# Side-chain swaps in a minibinder against a TFIIS N-terminal domain-containing protein

The target was a TFIIS N-terminal domain-containing protein from Euteleostomi.

Target sequence: MGKKEEEDIIRIAKKMDKMAQKKNGAGALDLLKELKCVPMTLELLQSTRIGMSVNAIRKQSTDEEVTSLAKSLIKSWKKLLGQLLLLFMISCPYSV

Starting minibinder: SPLARALAAQARATIDIFQQLADPDDEIANQVIAAARNFIAITDRFERYLHHHPHDEEESPEERELKRQTHDAVLEIKRLLKEFLIANAQ

Modelled complex:
Amino acid sequence: MGKKEEEDIIRIAKKMDKMAQKKNGAGALDLLKELKCVPMTLELLQSTRIGMSVNAIRKQSTDEEVTSLAKSLIKSWKKLLGQLLLLFMISCPYSV
Amino acid sequence: SPLARALAAQARATIDIFQQLADPDDEIANQVIAAARNFIAITDRFERYLHHHPHDEEESPEERELKRQTHDAVLEIKRLLKEFLIANAQ
């Protein structure tokens, strides 16, 4: 289940990173649309580091449609950070 | 401690994801990262302490202080995470 999503995200990240290196964002919008369809998780963000790639495109691009979608994806992924709060519900990791 | 290792892994994940998603100039995000790093550092010190002081003895004042620091560090991460989420709800 997760391996296919991870492989797809890594492929997209490599393409985005190459676009950012060459300062050529042709096709960036289509890749962002692909990412929008992925059921993103904190595990996938950590394993693929796609957030770095999307931010690189967002900062480089002069296309308002591209920057708008990239910002929207980052914002949606920030909502996953709430799940980290649930993981810290235990206040003391050592026995009293 | 398995629980301490789990929380340390979660702190490392927190650092990584914040570095990807938050702006480098976001002060609350930077404070979250710093708090997570501090928790990891305290945990490293405490695990080294426990390595040199086997658990068959009663709790020393130093062990008690390290437990307090660990507890306070987790609370600080939680406080800053809540602050970040409120600021970014808009």

All structures and binding outcomes here were predicted from computed models, and none was measured.

## F18Y

F18, in helix 1 of the binder, lay against target L81. With tyrosine there, the mutant was a far poorer predicted binder than the starting design, which remained the template. Y18 still met target L81, but binder L85 lost its contact with that leucine. The added hydroxyl was probably costly in such nonpolar surroundings.

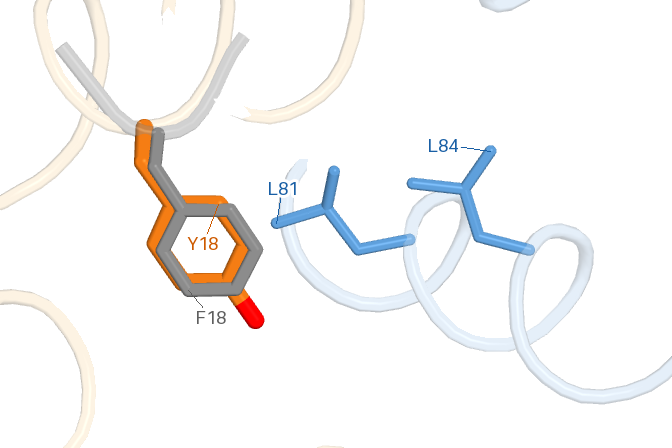
F18Y beside target L81 and L84, with the old side chain gray, the new one orange and target residues blue. These views use one predicted model apiece and draw its polar contacts as dashes; the text goes by what most predictions agree on, which may be fewer bonds.

## K78W and N88Q

In helix 3, binder K78 touched target L85 and F88 and hydrogen-bonded to the F88 backbone, while binder N88 grazed target K78. Swapping both left predicted binding essentially unchanged. W78 reached target M89 and Q88 hydrogen-bonded to target K78, but the binder's N-terminal end lost contacts with target P93 and Y94. Gains and losses may have cancelled.

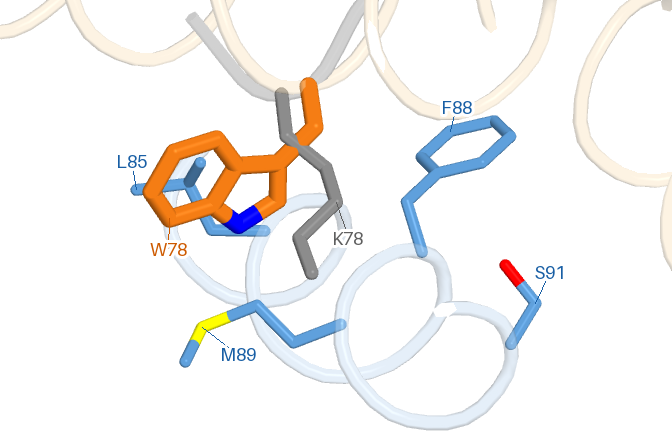
K78W with target L85, F88, M89 and S91.

## K78I

The same binder lysine, lying across target L85 and F88, was changed to isoleucine alone. Predicted binding improved, and this mutant became the template. I78 gave up the backbone hydrogen bond but kept both nonpolar contacts and added target M89. A compact, uncharged side chain apparently suited this hydrophobic patch better than lysine.

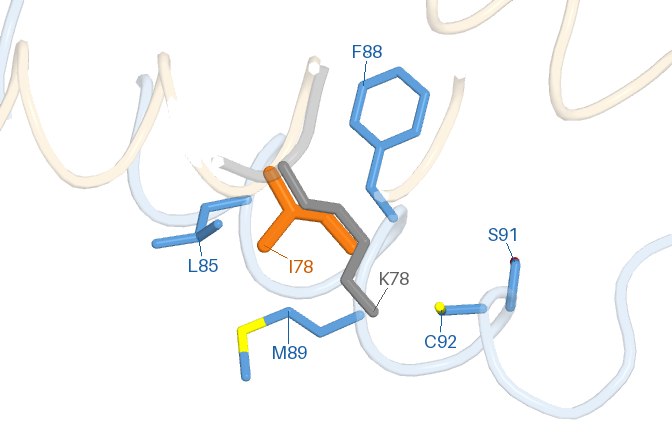
K78I with target L85, F88, M89 and C92.

## Q20K

Binder Q20, in helix 1, hydrogen-bonded to the backbone of target L45 and G51 and touched R49 and M52. The lysine mutant was predicted to bind about as well as the template. K20 bonded instead to the backbone of target Q46 and T48, while binder D16 traded its salt bridge with target R49 for a hydrogen bond to Q46. One polar network seemed to replace another.

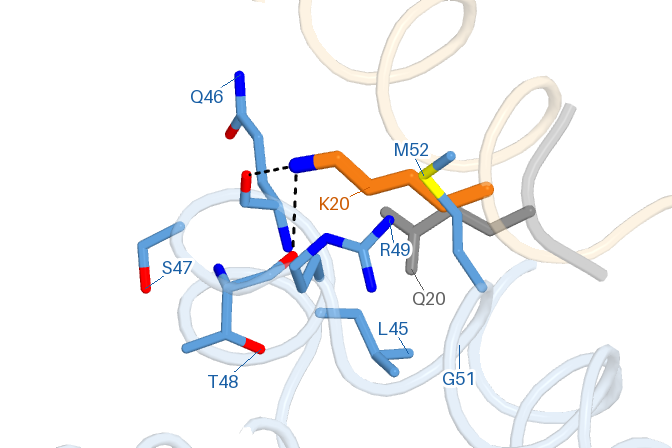
Q20K with target L45, Q46, T48, R49 and M52.

## Q10R

Binder Q10, in helix 1, rested on target L87 and F88. Arginine made no appreciable difference to predicted binding. It kept those contacts and added hydrogen bonds to target S91 and the L87 backbone, which perhaps only repaid the cost of taking those groups out of water.

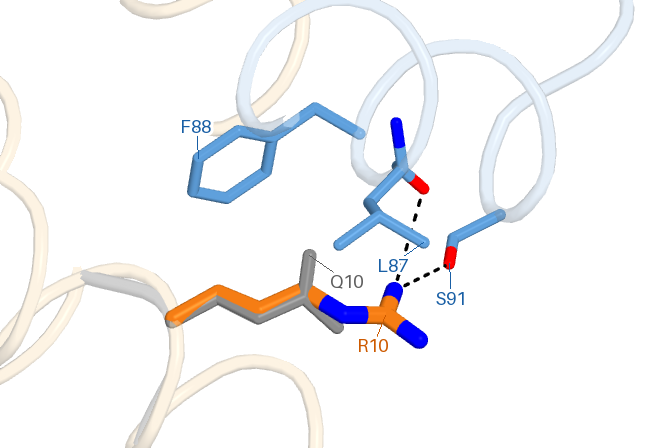
Q10R with target L87, F88 and S91.

## F18W and L81Y

This mutant enlarged binder F18, which touched target L81, and binder L81, which touched target L85 and F88 from helix 3. It was expected to be a weaker binder. The binder shifted, with W18 meeting target K78, L81 and G82 and Y81 hydrogen-bonding to the target K79 backbone. The salt bridge to target R49 was lost. The larger rings probably did not fit the original arrangement, though neither could be blamed alone.

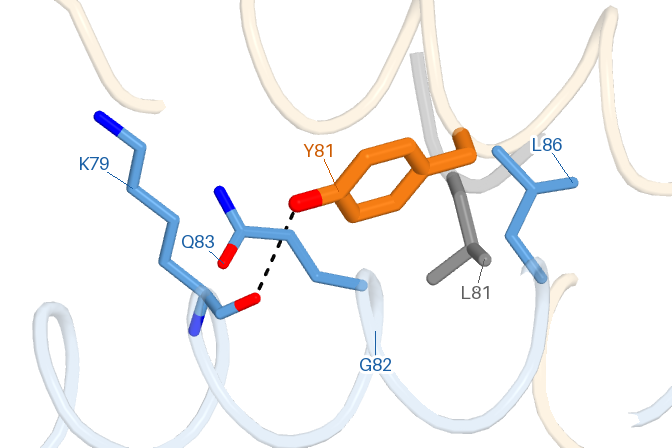
L81Y with target K79, G82, Q83 and L86, the old binder laid onto the new pose.

## Q20E and Q90E

Glutamate replaced both binder Q20, with its bonds to the target backbone, and the terminal Q90, which only brushed target K75. Predicted binding stayed about level. E20 formed a salt bridge with target R49, and E90 made a backbone hydrogen bond with target K75. Binder D16 lost its own bridge to R49, so the arginine had in effect just changed partners.

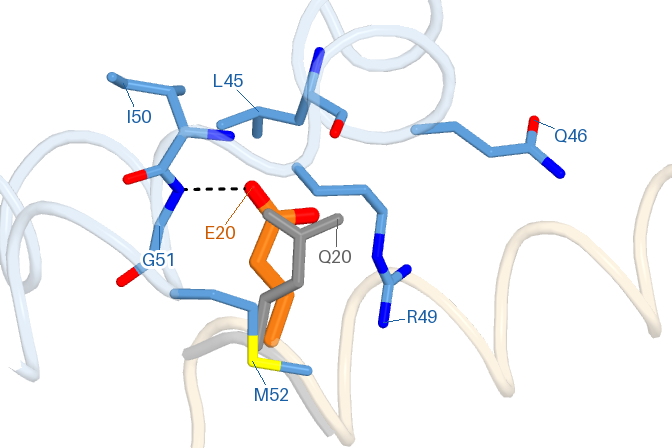
Q20E with target L45, R49, I50 and G51.

## H71R

Binder H71, in helix 3, made only glancing contact with target C92. The arginine mutant was neither a better nor a poorer predicted binder. R71 reached target Y94, but a flexible side chain resting on this loop residue seemed to add little.

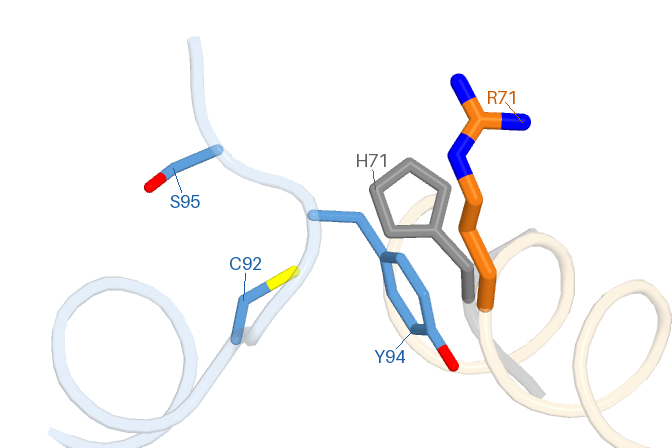
H71R with target C92, Y94 and S95.

## I17V and L21E

Two helix 1 residues were swapped together: I17, which touched target L42, L45, Q46 and L81, and L21, which touched target I74, W77 and K78. Predicted binding was reduced. The binder moved on the target, V17 no longer reached L42, and E21 lost W77. Either the shorter side chain or the charge beside a hydrophobic surface could have been responsible.

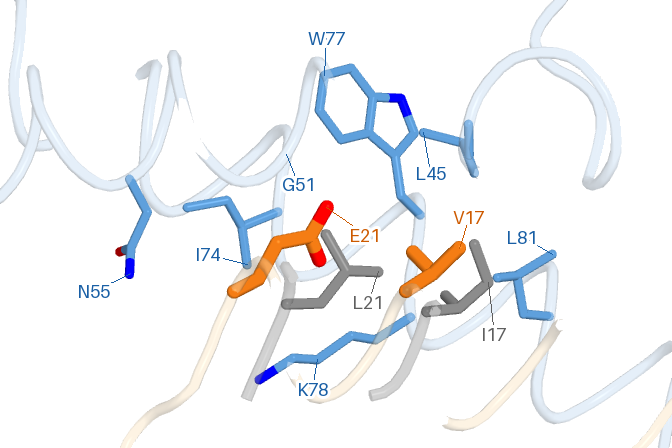
L21E and I17V with target L45, I74, W77, K78 and L81.

## L21Y and H71I

Binder L21, seated against target I74, W77 and K78, became tyrosine, and H71, at the edge of target C92, became isoleucine. The mutant was predicted to bind far worse. Y21 spread onto target L45 and L81 and hydrogen-bonded to the G51 backbone, while I71 met target Y94. Binder Q20, however, lost its bond to the target L45 backbone, suggesting that the ring gained its contacts by crowding its neighbours.

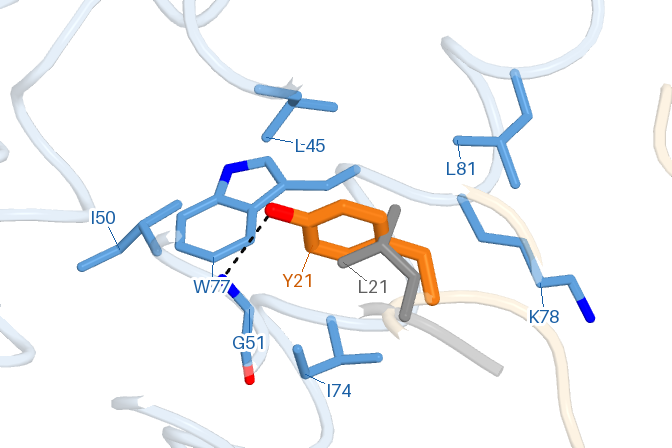
L21Y with target L45, G51, I74, W77 and L81.

## Q20E

Binder Q20, bonded to the backbone of target L45 and G51, was now changed to glutamate alone. Predicted binding was effectively unchanged. E20 hydrogen-bonded to the backbone of target I50 and G51, and binder D16 again turned from target R49 to Q46. This polar site appeared able to rearrange around either charge.

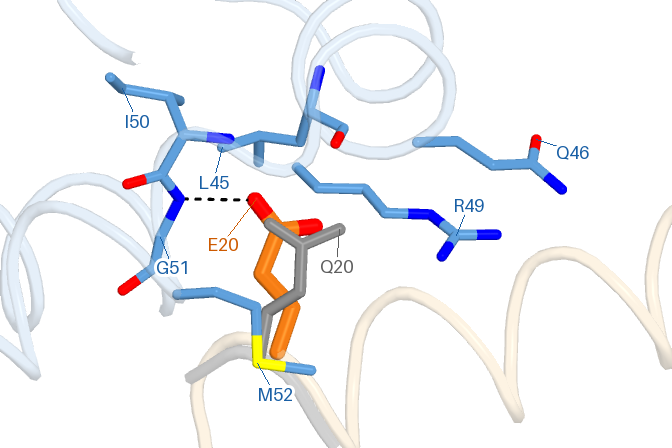
Q20E with target R49, I50, G51 and M52.

## L7V and L75Y

Binder L7, against target F88 and S91, was shortened to valine, and binder L75, against target C92, was enlarged to tyrosine. The mutant was expected to bind much like the template. Both new residues kept their predecessors' partners, which may explain the tolerance.

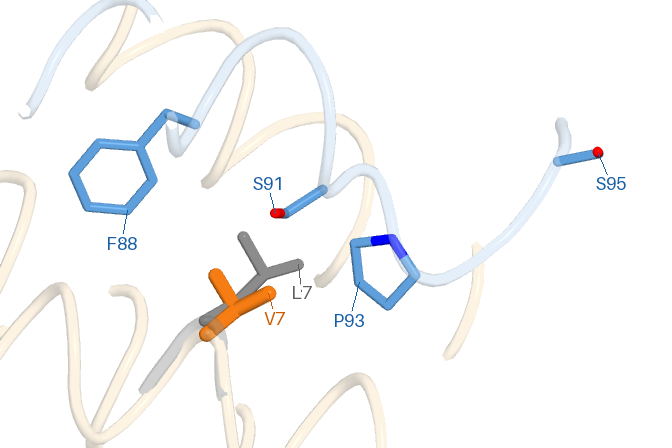
L7V with target F88, S91, P93 and S95.

## K67I

Binder K67, in helix 3, had no lasting contact with the target in this template. Swapping it for isoleucine left predicted binding about where it was. I67 found no steady partner either, so its added hydrophobicity presumably went unused.

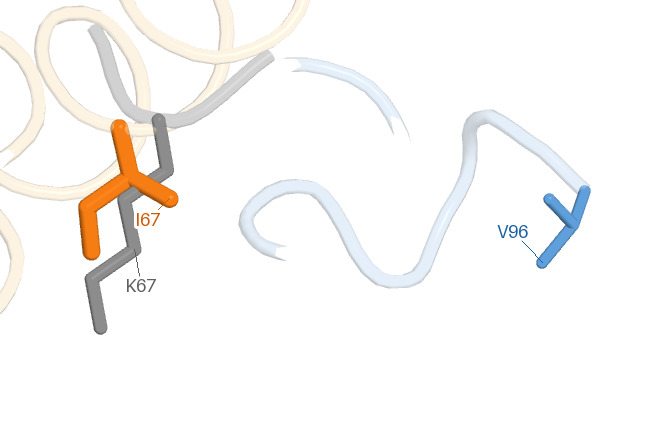
K67I with target V96.

## D16E and F46Y

Binder D16 formed the salt bridge with target R49, whereas F46, in helix 2, had no regular target partner. With glutamate and tyrosine in their places, the mutant was a comparable predicted binder. E16 hydrogen-bonded to target Q46 instead, and Y46 stayed unengaged. The salt bridge again looked replaceable.

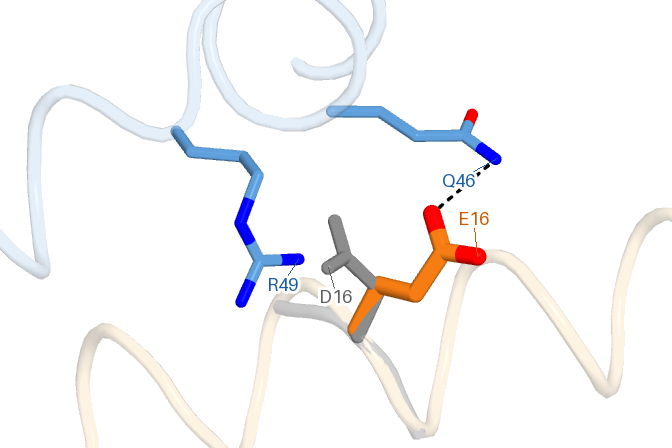
D16E with target Q46 and R49.

## L21Y and V74M

Tyrosine at binder L21, the neighbour of target I74, W77 and K78, was paired here with methionine at binder V74, which touched target C92. Predicted binding was greatly reduced. M74 added target F88, while Y21 again bonded to the target G51 backbone and binder Q20 lost its bond to target L45. Two similar results with different companion swaps pointed to L21Y as the likely cause, although it was never tried alone.

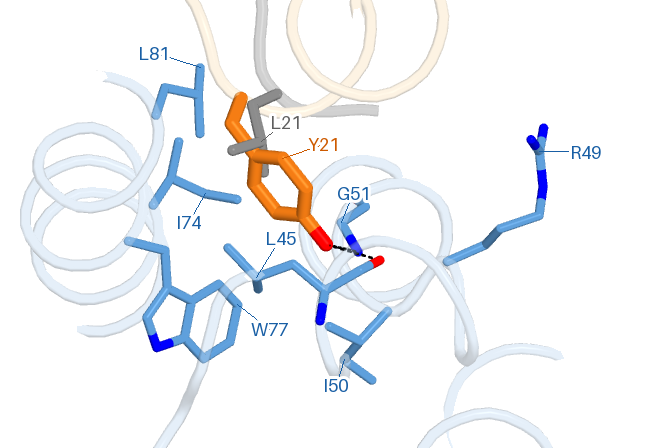
L21Y with target L45, R49, G51, I74 and W77.

## F39L and L75Q

Binder F39, in helix 2, had no persistent target contact and became leucine, while L75, in helix 3, touched target C92 and became glutamine. The mutant was a better predicted binder and took over as the template. L39 only skimmed target F88, and Q75 made no steady contact. Elsewhere, binder L3 and F46 gained target Y94, and binder Q10 hydrogen-bonded to target S91. The helices may have settled differently, but the contacts did not clearly explain the gain or assign it to either swap.

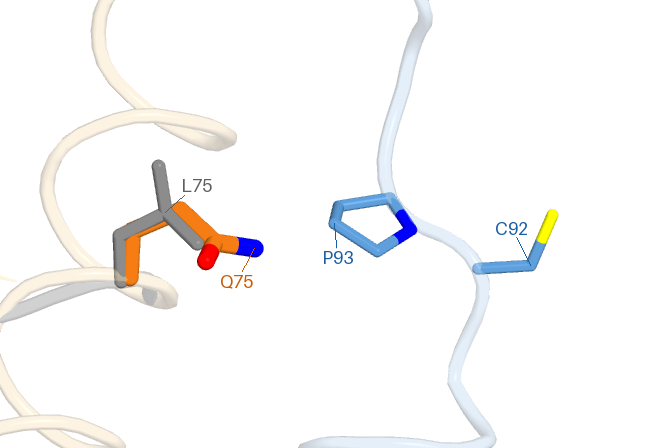
L75Q with target C92 and P93.

## F46Y and I78V

Binder F46, now against target Y94, became tyrosine, and binder I78, on target L85, F88 and M89, became valine. Predicted binding was about the same, and the template was kept. Y46 scarcely reached Y94, but V78 retained isoleucine's partners, suggesting that a smaller branched side chain could cover this patch.

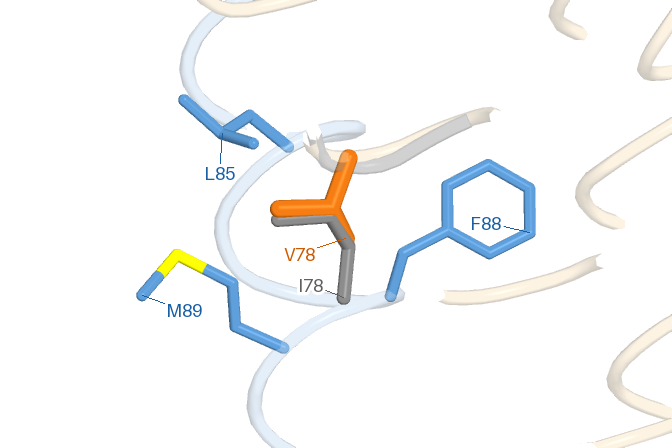
I78V with target L85, F88 and M89.

## What the predictions favored

The best design carried K78I, F39L and L75Q and was predicted to bind far better than the starting minibinder.

Final sequence: SPLARALAAQARATIDIFQQLADPDDEIANQVIAAARNLIAITDRFERYLHHHPHDEEESPEERELKRQTHDAVQEIIRLLKEFLIANAQ

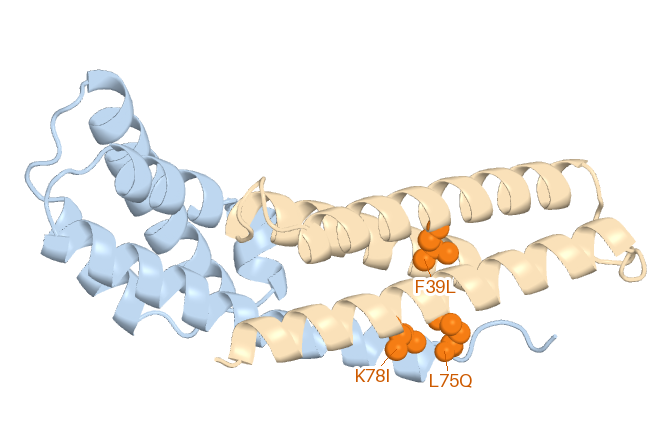
The whole final complex, with the target pale blue, the binder pale orange and side chains that differ from the start as orange spheres.

Binder helices 1 and 3 carried most of the modelled interface. On helix 1, the predictions favored keeping the nonpolar I17, F18 and L21 against the surface formed by target L42, L45, I74, W77 and L81. On helix 3, they favored a branched aliphatic residue at position 78, facing target L85, F88 and M89 alongside binder I77 and L81. They also favored binder L39 and Q75 as a pair, despite their scant direct contact.

Binder positions 10, 16 and 20 accepted other polar side chains, but new hydrogen bonds or salt bridges there brought no predicted gain. The changes to avoid were tyrosine at binder position 18, probably tyrosine at 21, and the pairs F18W with L81Y and I17V with L21E. Around these hydrophobic positions, the predictions favored a close nonpolar fit over added bulk or polarity.